Researcher: How does a nanobody grip a surface where greasy methionine and phenylalanine side chains sit beside polar, glycine-rich loops? That is the problem posed by this bacterial lipocalin-like domain-containing protein.

The target sequence is: MKWILALMAVSALTASAADISGNWKATAEGPNGAMERTFVFKVEGNKVTGESNSSMMGKSTISDGKVEGDTVTFTLNGKFGDQEVKLNYKGKINGNEIKFSSEMAGGGGGGAPIEWTAKKQ

The starting nanobody is: QVQLVESGGALVQPGGSLRLSCAASGFILGWSVIRWYRQAPGKEREWVAGMLYGTNITSYEDSVKGRFTISRDDARNTVYLQMNSLKPEDTAVYYCNVLGSDEYWGQGTQVTVSS

Structure prediction before any mutation:
Amino acid sequence: MKWILALMAVSALTASAADISGNWKATAEGPNGAMERTFVFKVEGNKVTGESNSSMMGKSTISDGKVEGDTVTFTLNGKFGDQEVKLNYKGKINGNEIKFSSEMAGGGGGGAPIEWTAKKQ
Amino acid sequence: QVQLVESGGALVQPGGSLRLSCAASGFILGWSVIRWYRQAPGKEREWVAGMLYGTNITSYEDSVKGRFTISRDDARNTVYLQMNSLKPEDTAVYYCNVLGSDEYWGQGTQVTVSS
């Protein structure tokens, strides 16, 4: 039993490595080179809040954010002029890296989801 | 070399229509913000219309809403500004602007609305 408890303790330590609170820089490959977006996450229990910035859309805010195991999901809420822009994000957490997929909420954007690699700063 | 070339500017009478083109070369318009600006004599350059490329999301300055329409042709790597119900106040040099990883400007095309 002592060895089983040690393995459980190691698993608990690796689970705490999904510590996504803080500043992250995400990149995605576009047709003219890499695109960048930043995130600031705050985690309280399984709830995720925060904001994001990009040069193309400026500041966006997170809603409906949650972490379940190594999966994080949220909606980004931004604006383009007087138009609201909502993007759905789903990510797989691996230590100081998150692999995100993003797409327009409600399916109105067209095209394939955008794939991001986020690194904790 | 990245180039943005505007065309279609002309002299037109009030109530007329024009279609401006902005042809991009050395740059693929996908994953960018496309904007039209204008500058009237003695005035600051002002934003007119924008498109979040790859989406159906567009936005317009209040004085042109319902009269101007931004659109694109992906096969020609070109953005358009359809200008209807033109007024003397629309007289300006019109500039195409693209914001992606970098920001690019065209040289402008003159639109003159006069009787």
């Amino acid at each position: 039993m002592k060895w089983i408890l040690a393995l459980m303790a190691v698993s608990a330590l690796t689970a705490s490595a999904a510590d996504i609170s803080g500043n992250w820089k995400a990149t995605a490959e576009g047709p003219n080179g890499a695109m960048e977006r930043t995130f600031v996450f705050k985690v309280e229990g399984n709830k995720v809040t925060g904001e994001s910035n990009s040069s193309m859309m400026g500041k966006s805010t997170i809603s409906d954010g949650k972490v379940e195991g190594d999966t994080v999901t949220f909606t980004l809420n931004g604006k383009f002029g007087d138009q609201e822009v909502k993007l759905n994000y789903k990510g797989k957490i691996n230590g100081n890296e998150i692999k995100f997929s993003s797409e327009m909420a409600g399916g109105g954007g067209g095209g394939a989801p955008i794939e991001w690699t986020a690194k904790k700063q | 070399q990245v180039q943005l070339v505007e065309s279609g500017g002309a002299l037109v009478q009030p109530g007329g229509s024009l279609r401006l083109s902005c042809a991009a070369s050395g740059f693929i318009l996908g994953w960018s913000v496309i904007r039209w600006y204008r500058q009237a004599p003695g005035k600051e350059r002002e934003w007119v219309a924008g498109m979040l490329y790859g989406t159906n999301i567009t936005s317009y300055e209040d004085s042109v809403k319902g009269r101007f329409t931004i659109s694109r042709d992906d096969a020609r790597n070109t953005v358009y500004l359809q200008m209807n119900s033109l007024k003397p106040e629309d007289t300006a040099v019109y500039y195409c602007n693209v914001l992606g990883s970098d920001e690019y400007w065209g040289q402008g095309t003159q639109v003159t609305v006069s009787s």

Modeller: It has to cover the nonpolar groups without stranding the polar ones. Every structure and binding verdict here is a prediction from modelling, not a measurement. Numbering is sequential along each chain, with no antibody scheme.

Initially, the binder's CDR1 meets the target loop around P31 and N32, while CDR2 covers the target's F80 and its neighbours. The binder's framework K65 forms a salt bridge with the target's D82.

Researcher: How do G50S and S59K, both in CDR2, alter the way the binder recognises the target?

Modeller: Predicted recognition worsens sharply. The binder's G50 grazes the target's F80, while S59 rests against it and hydrogen-bonds to the target's D82. Lysine might seem suited to an aspartate, but the variant has no reliable placement. Either larger side chain may crowd this patch.

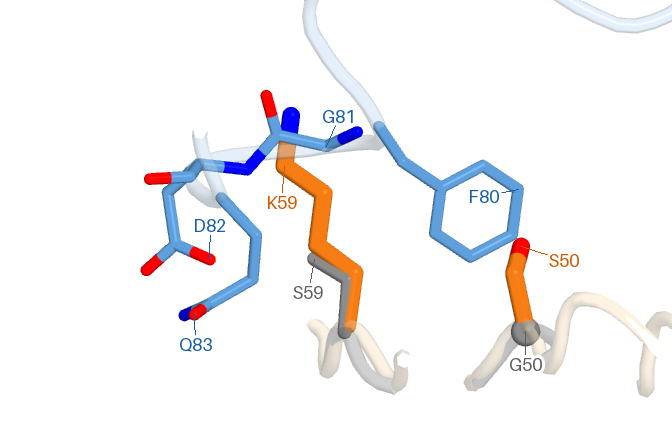
S59K and G50S are laid onto the earlier pose near target F80 and D82, with old side chains gray, new ones orange and target residues blue. Each close-up shows one of several predicted models, with close polar atoms joined by dashes; a bond that most other predictions lack is treated as absent in the text.

Researcher: With I28N in CDR1 and S101G in CDR3, is the binder a weaker or stronger partner?

Modeller: Apparently neither, in the model. Position 28 loses its hydrogen bond to the target's N32 and most of its contact with P31. G101 gains a backbone bond to N32, perhaps compensating. The starting design remains the incumbent, the best so far.

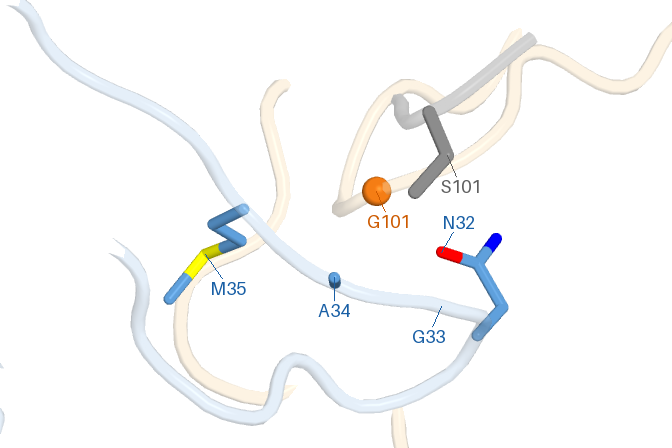
S101G is shown beside target N32, G33, A34 and M35.

Researcher: Does the variant with G50Y and S101I lose affinity?

Modeller: Yes, the predicted loss is large. Both original residues are small and only brush the target, G50 at F80 and S101 along N32 to A34. No dependable pose emerges, so these light contacts may not mean there is room to fill.

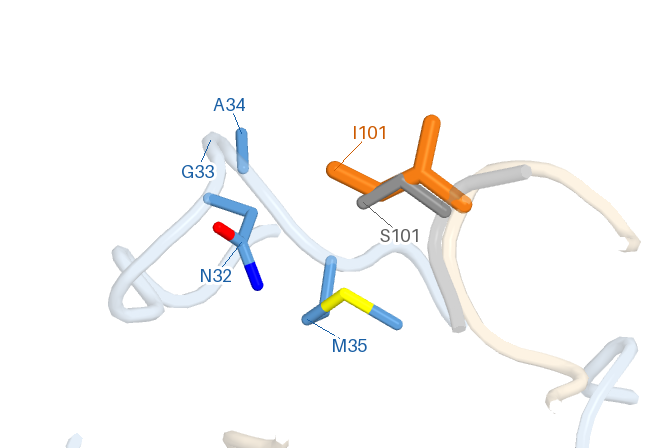
S101I is shown beside target N32, G33, A34 and M35.

Researcher: Is G30I in CDR1 with I57W in CDR2 an upgrade over the incumbent?

Modeller: No, it's a steep predicted downgrade. The binder's I57 nestles among the target's F80, Q83, V85 and M104, and its G30 skims the P31 loop. The variant finds no convincing pose. Tryptophan may be too big, or the loop may need glycine's flexibility.

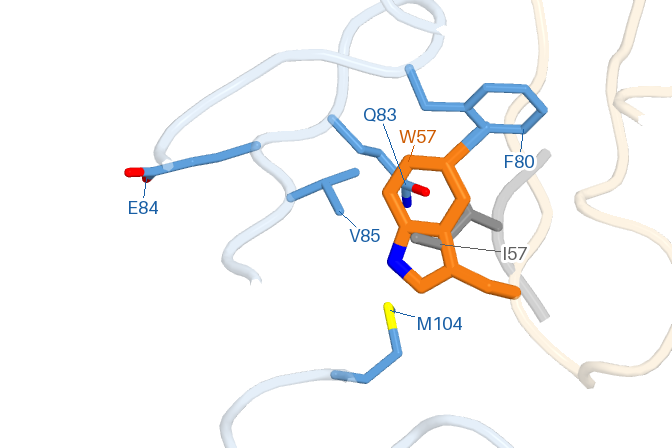
I57W is shown with target F80, Q83, V85 and M104.

Researcher: What do S32Y in CDR1 and S59G do to recognition?

Modeller: It worsens in the prediction. The binder's S32 lies at the edge of the target's M56, where tyrosine adds considerable bulk. Glycine removes the side chain that meets the target's F80 and D82. The pose is uncertain, and either replacement could be responsible.

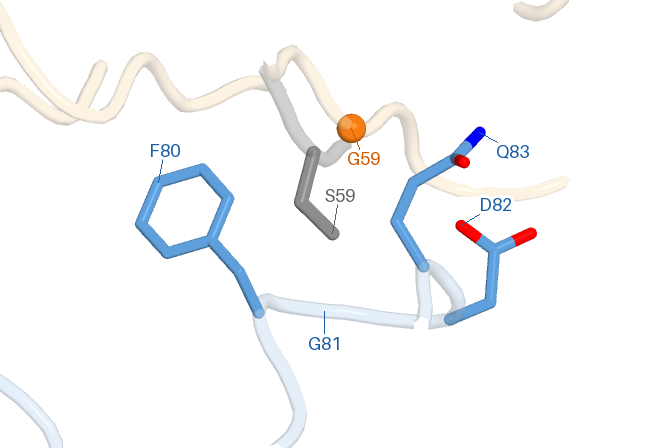
S59G is shown with target F80, G81, D82 and Q83.

Researcher: Do F27E and W31M, both in CDR1, make a weaker or stronger partner?

Modeller: Much weaker, the model suggests. The binder's F27 lies against the target's N32, and W31 spans the target's G30, P31, M35 and I114. No trustworthy pose remains. A charged glutamate and a slender methionine probably cannot supply the same broad surfaces.

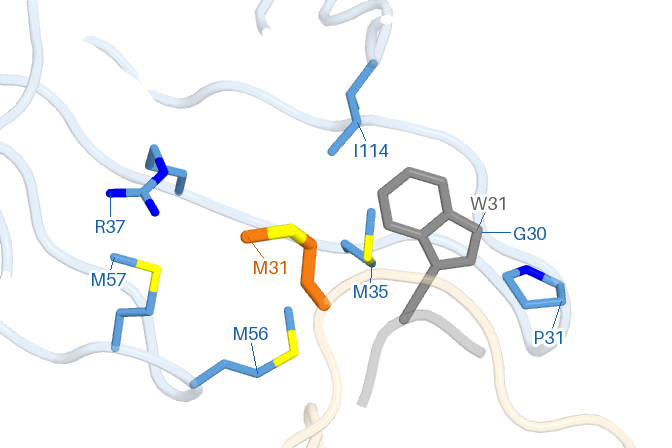
W31M is laid onto the earlier pose near target G30, P31, M35 and I114.

Researcher: Is affinity lost with I28L and S59A?

Modeller: No, predicted affinity is preserved, and the incumbent stays. L28 still touches the target's P31 and A59 still touches F80, although their hydrogen bonds to N32 and D82 disappear. The serine's bonds to D82 therefore look dispensable here.

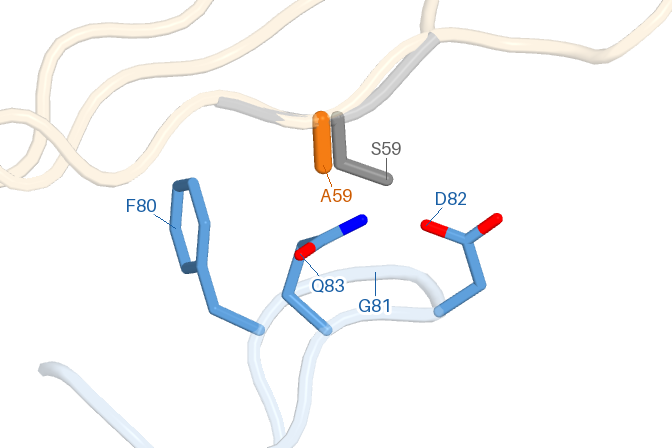
S59A is shown with target F80, G81, D82 and Q83.

Researcher: Are L99N and S101G, both in CDR3, an upgrade?

Modeller: Yes, they are a predicted upgrade, and both carry forward. L99 only skims the target's S55 and M56. N99 hydrogen-bonds to the side chain and backbone of S55 and rests against M56, while G101 makes light contacts.

The pose also shifts. The binder's W31 gives up the target's M35 and I114 but gains a backbone bond to N32. Its R35 bonds to the M56 backbone, and W47 reaches G81. Asparagine's amide plausibly suits this polar spot, though the glycine may contribute.

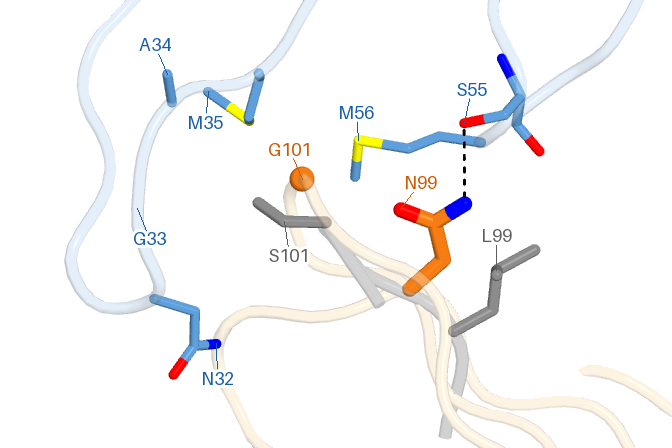
L99N and S101G are shown with target N32 to M35, S55 and M56.

Researcher: How do T55S in CDR2 and N99Y affect recognition relative to this new incumbent?

Modeller: Modelled recognition worsens. Y99 lies against the target's S55 and M56 but makes neither of asparagine's hydrogen bonds, and W31 loses its bond to N32. The binder's position 55 merely trades faint contacts. The missing polar bonds are a likely cause.

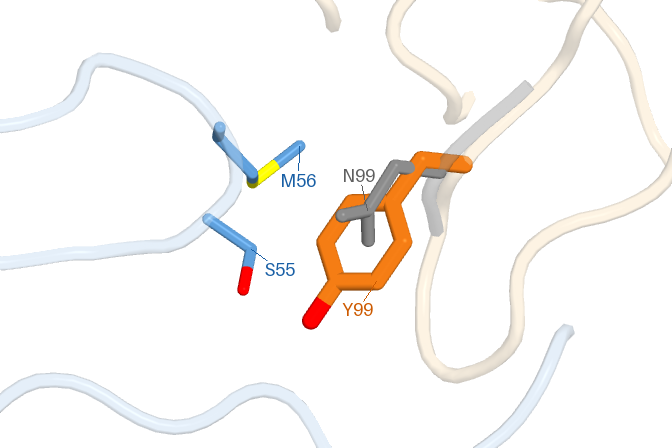
N99Y is shown with target S55 and M56.

Researcher: Is the I28T and N99G variant a weaker or stronger partner?

Modeller: Weaker, by prediction. G99 gains a backbone bond to the target's N32 but abandons S55 and M56, and T28 loses its own bond to N32. A smaller residue at 99 thus also forfeits the contacts that the amide makes.

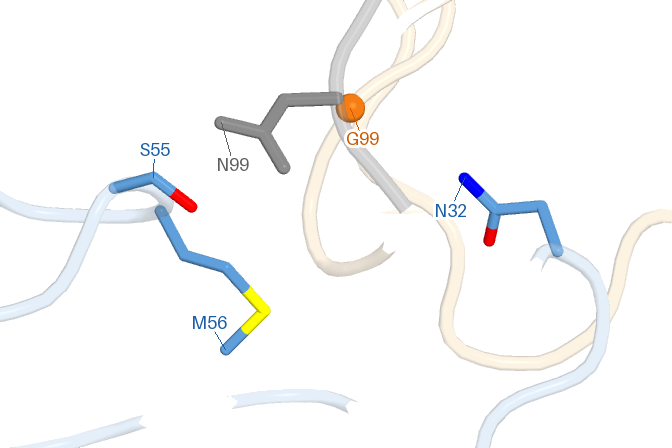
N99G is shown with target N32, S55 and M56.

Researcher: Does combining I28L with L52Y in CDR2 cost affinity?

Modeller: Yes, predicted affinity falls. Y52 keeps the target's F80 and V85 but swaps M57 for M104. Positions 28 and 31 lose bonds to the target's N32, while CDR3 gains others. Since I28L appears in an earlier neutral step, suspicion leans toward the tyrosine, though the pose has changed since then.

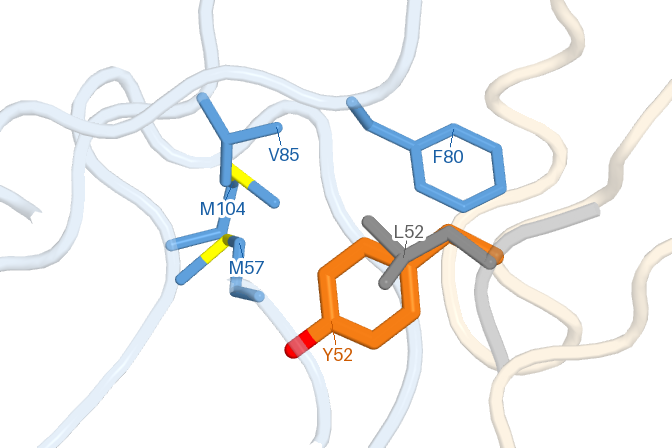
L52Y is shown with target M57, F80, V85 and M104.

Researcher: Is Y53R with S59L, both in CDR2, an upgrade?

Modeller: No, it's a large computed downgrade. In the incumbent, Y53 has no consistent target contact, while S59 touches the target's F80 and bonds to its backbone. The variant has no reliable pose. Leucine, like lysine, may overfill position 59, but arginine could also disturb the loop.

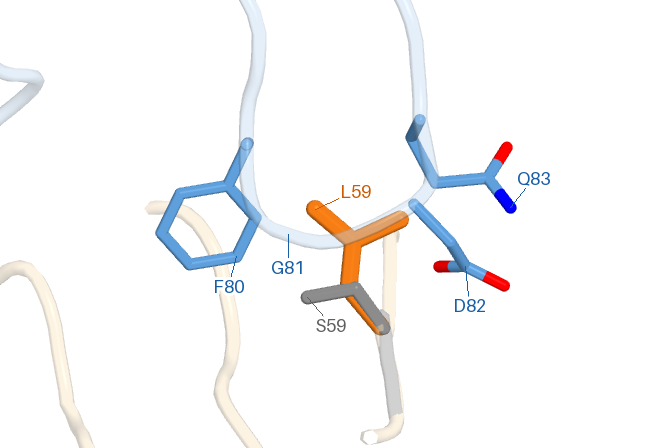
S59L is laid onto the earlier pose near target F80, G81 and D82.

Researcher: How do G30S and T55S change recognition?

Modeller: Predicted recognition improves, and both join the incumbent. The binder's position 30 has no lasting contact before or after, and its position 55 still just grazes the target's G108 and G109. Nearby, the binder's S32 gains a hydrogen bond to the target's N32. The effect may be indirect, as the replaced residues' own contacts don't explain it.

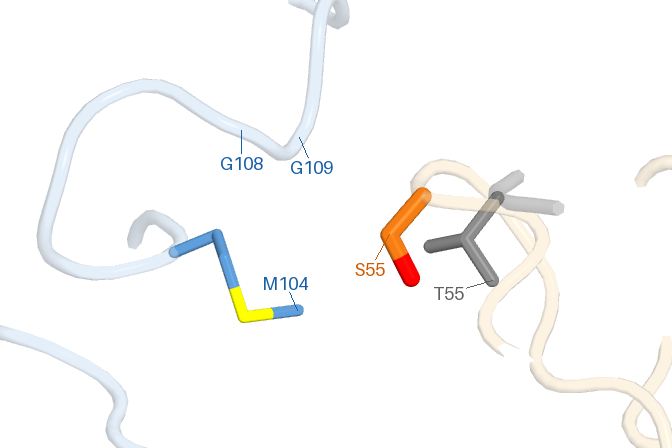
T55S is shown with target M104, G108 and G109.

Researcher: Do F27H and G101Y give a weaker or stronger partner?

Modeller: Far weaker, according to the model. H27 keeps contact with the target's N32 and adds a hydrogen bond, and Y101 presses against A34. But the binder's S32 loses its bond to N32, and Y60 loses its backbone bond to D82, even as S59 regains bonds there. Bulk at 101 may unsettle the fit, though the histidine cannot be cleared.

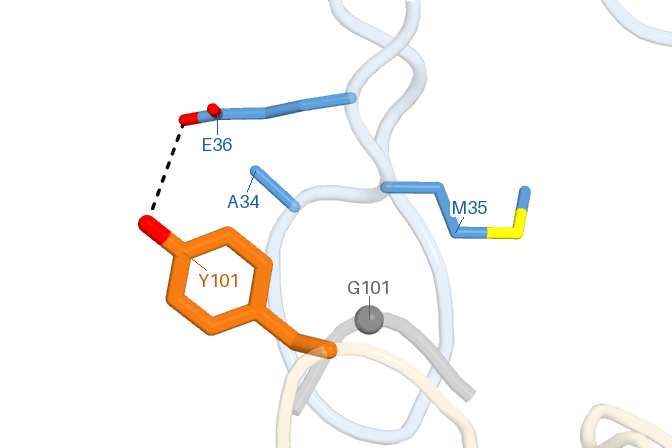
G101Y is shown with target A34, M35 and E36.

Researcher: Does the I28T and N99Y variant lose affinity?

Modeller: Yes, it is expected to. T28 keeps the backbone bond to the target's N32 and adds contact with P31. Y99 again covers the target's S55 and M56 without hydrogen-bonding, and the binder's S32 bond goes too. This supports the case for asparagine.

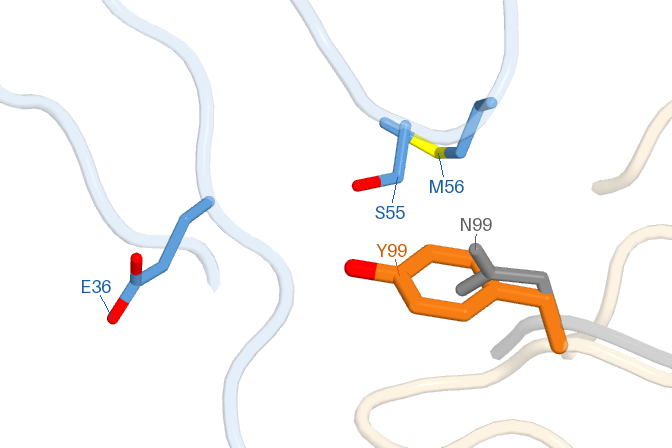
N99Y is shown with target E36, S55 and M56.

Researcher: Are S32P and G50K an upgrade over the incumbent?

Modeller: No, they are a severe predicted downgrade, with no credible pose. Proline removes the hydroxyl from a residue that bonds to the target's N32, and it constrains the backbone. Lysine puts a long, charged chain beside the target's F80. Either could be disruptive.

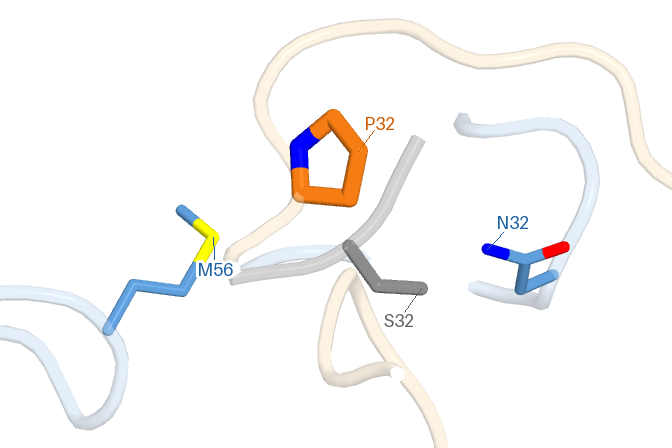
S32P is shown with target N32 and M56.

Researcher: Which design is best overall?

Modeller: The one carrying G30S, T55S, L99N and S101G. It is predicted to bind far better than the start, with a confidently modelled interface.

Its sequence is: QVQLVESGGALVQPGGSLRLSCAASGFILSWSVIRWYRQAPGKEREWVAGMLYGSNITSYEDSVKGRFTISRDDARNTVYLQMNSLKPEDTAVYYCNVNGGDEYWGQGTQVTVSS

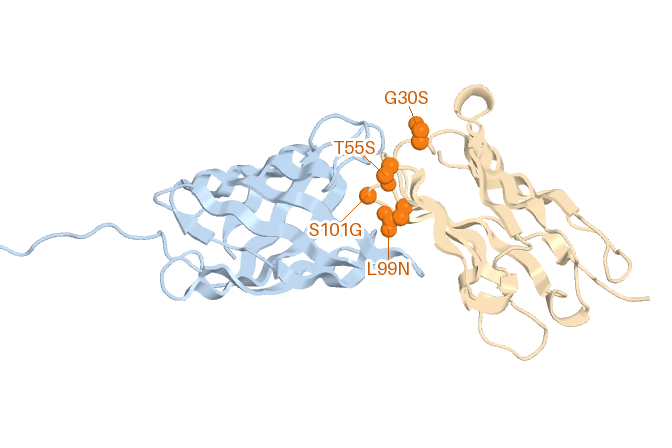
The final complex shows the target in pale blue, the binder in pale orange and the side chains that differ from the start as orange spheres.

Researcher: What does this target want from a binder?

Modeller: The predictions favor nonpolar cover with well-placed hydrogen bonds around it. The binder's V33, L52 and I57 supply medium-sized aliphatic side chains for the target's M56, M57, F80, V85 and M104, with Y53 against M56 and I114. Aromatic F27 and W31 meet the target's P31–N32 loop, where S32 adds a hydrogen bond. Position 99 favors asparagine, which bonds to the target's S55. The binder's R35 holds the M56 backbone, and Y60 and K65 hold D82.

The predictions also favor small residues at the binder's 32, 50, 59 and 101, with serine or alanine at 59. Avoid bulk there, larger aromatics at 52 and 57, and losing the CDR1 rings or the amide at 99. Because the replacements come in pairs, each single-position preference remains an inference.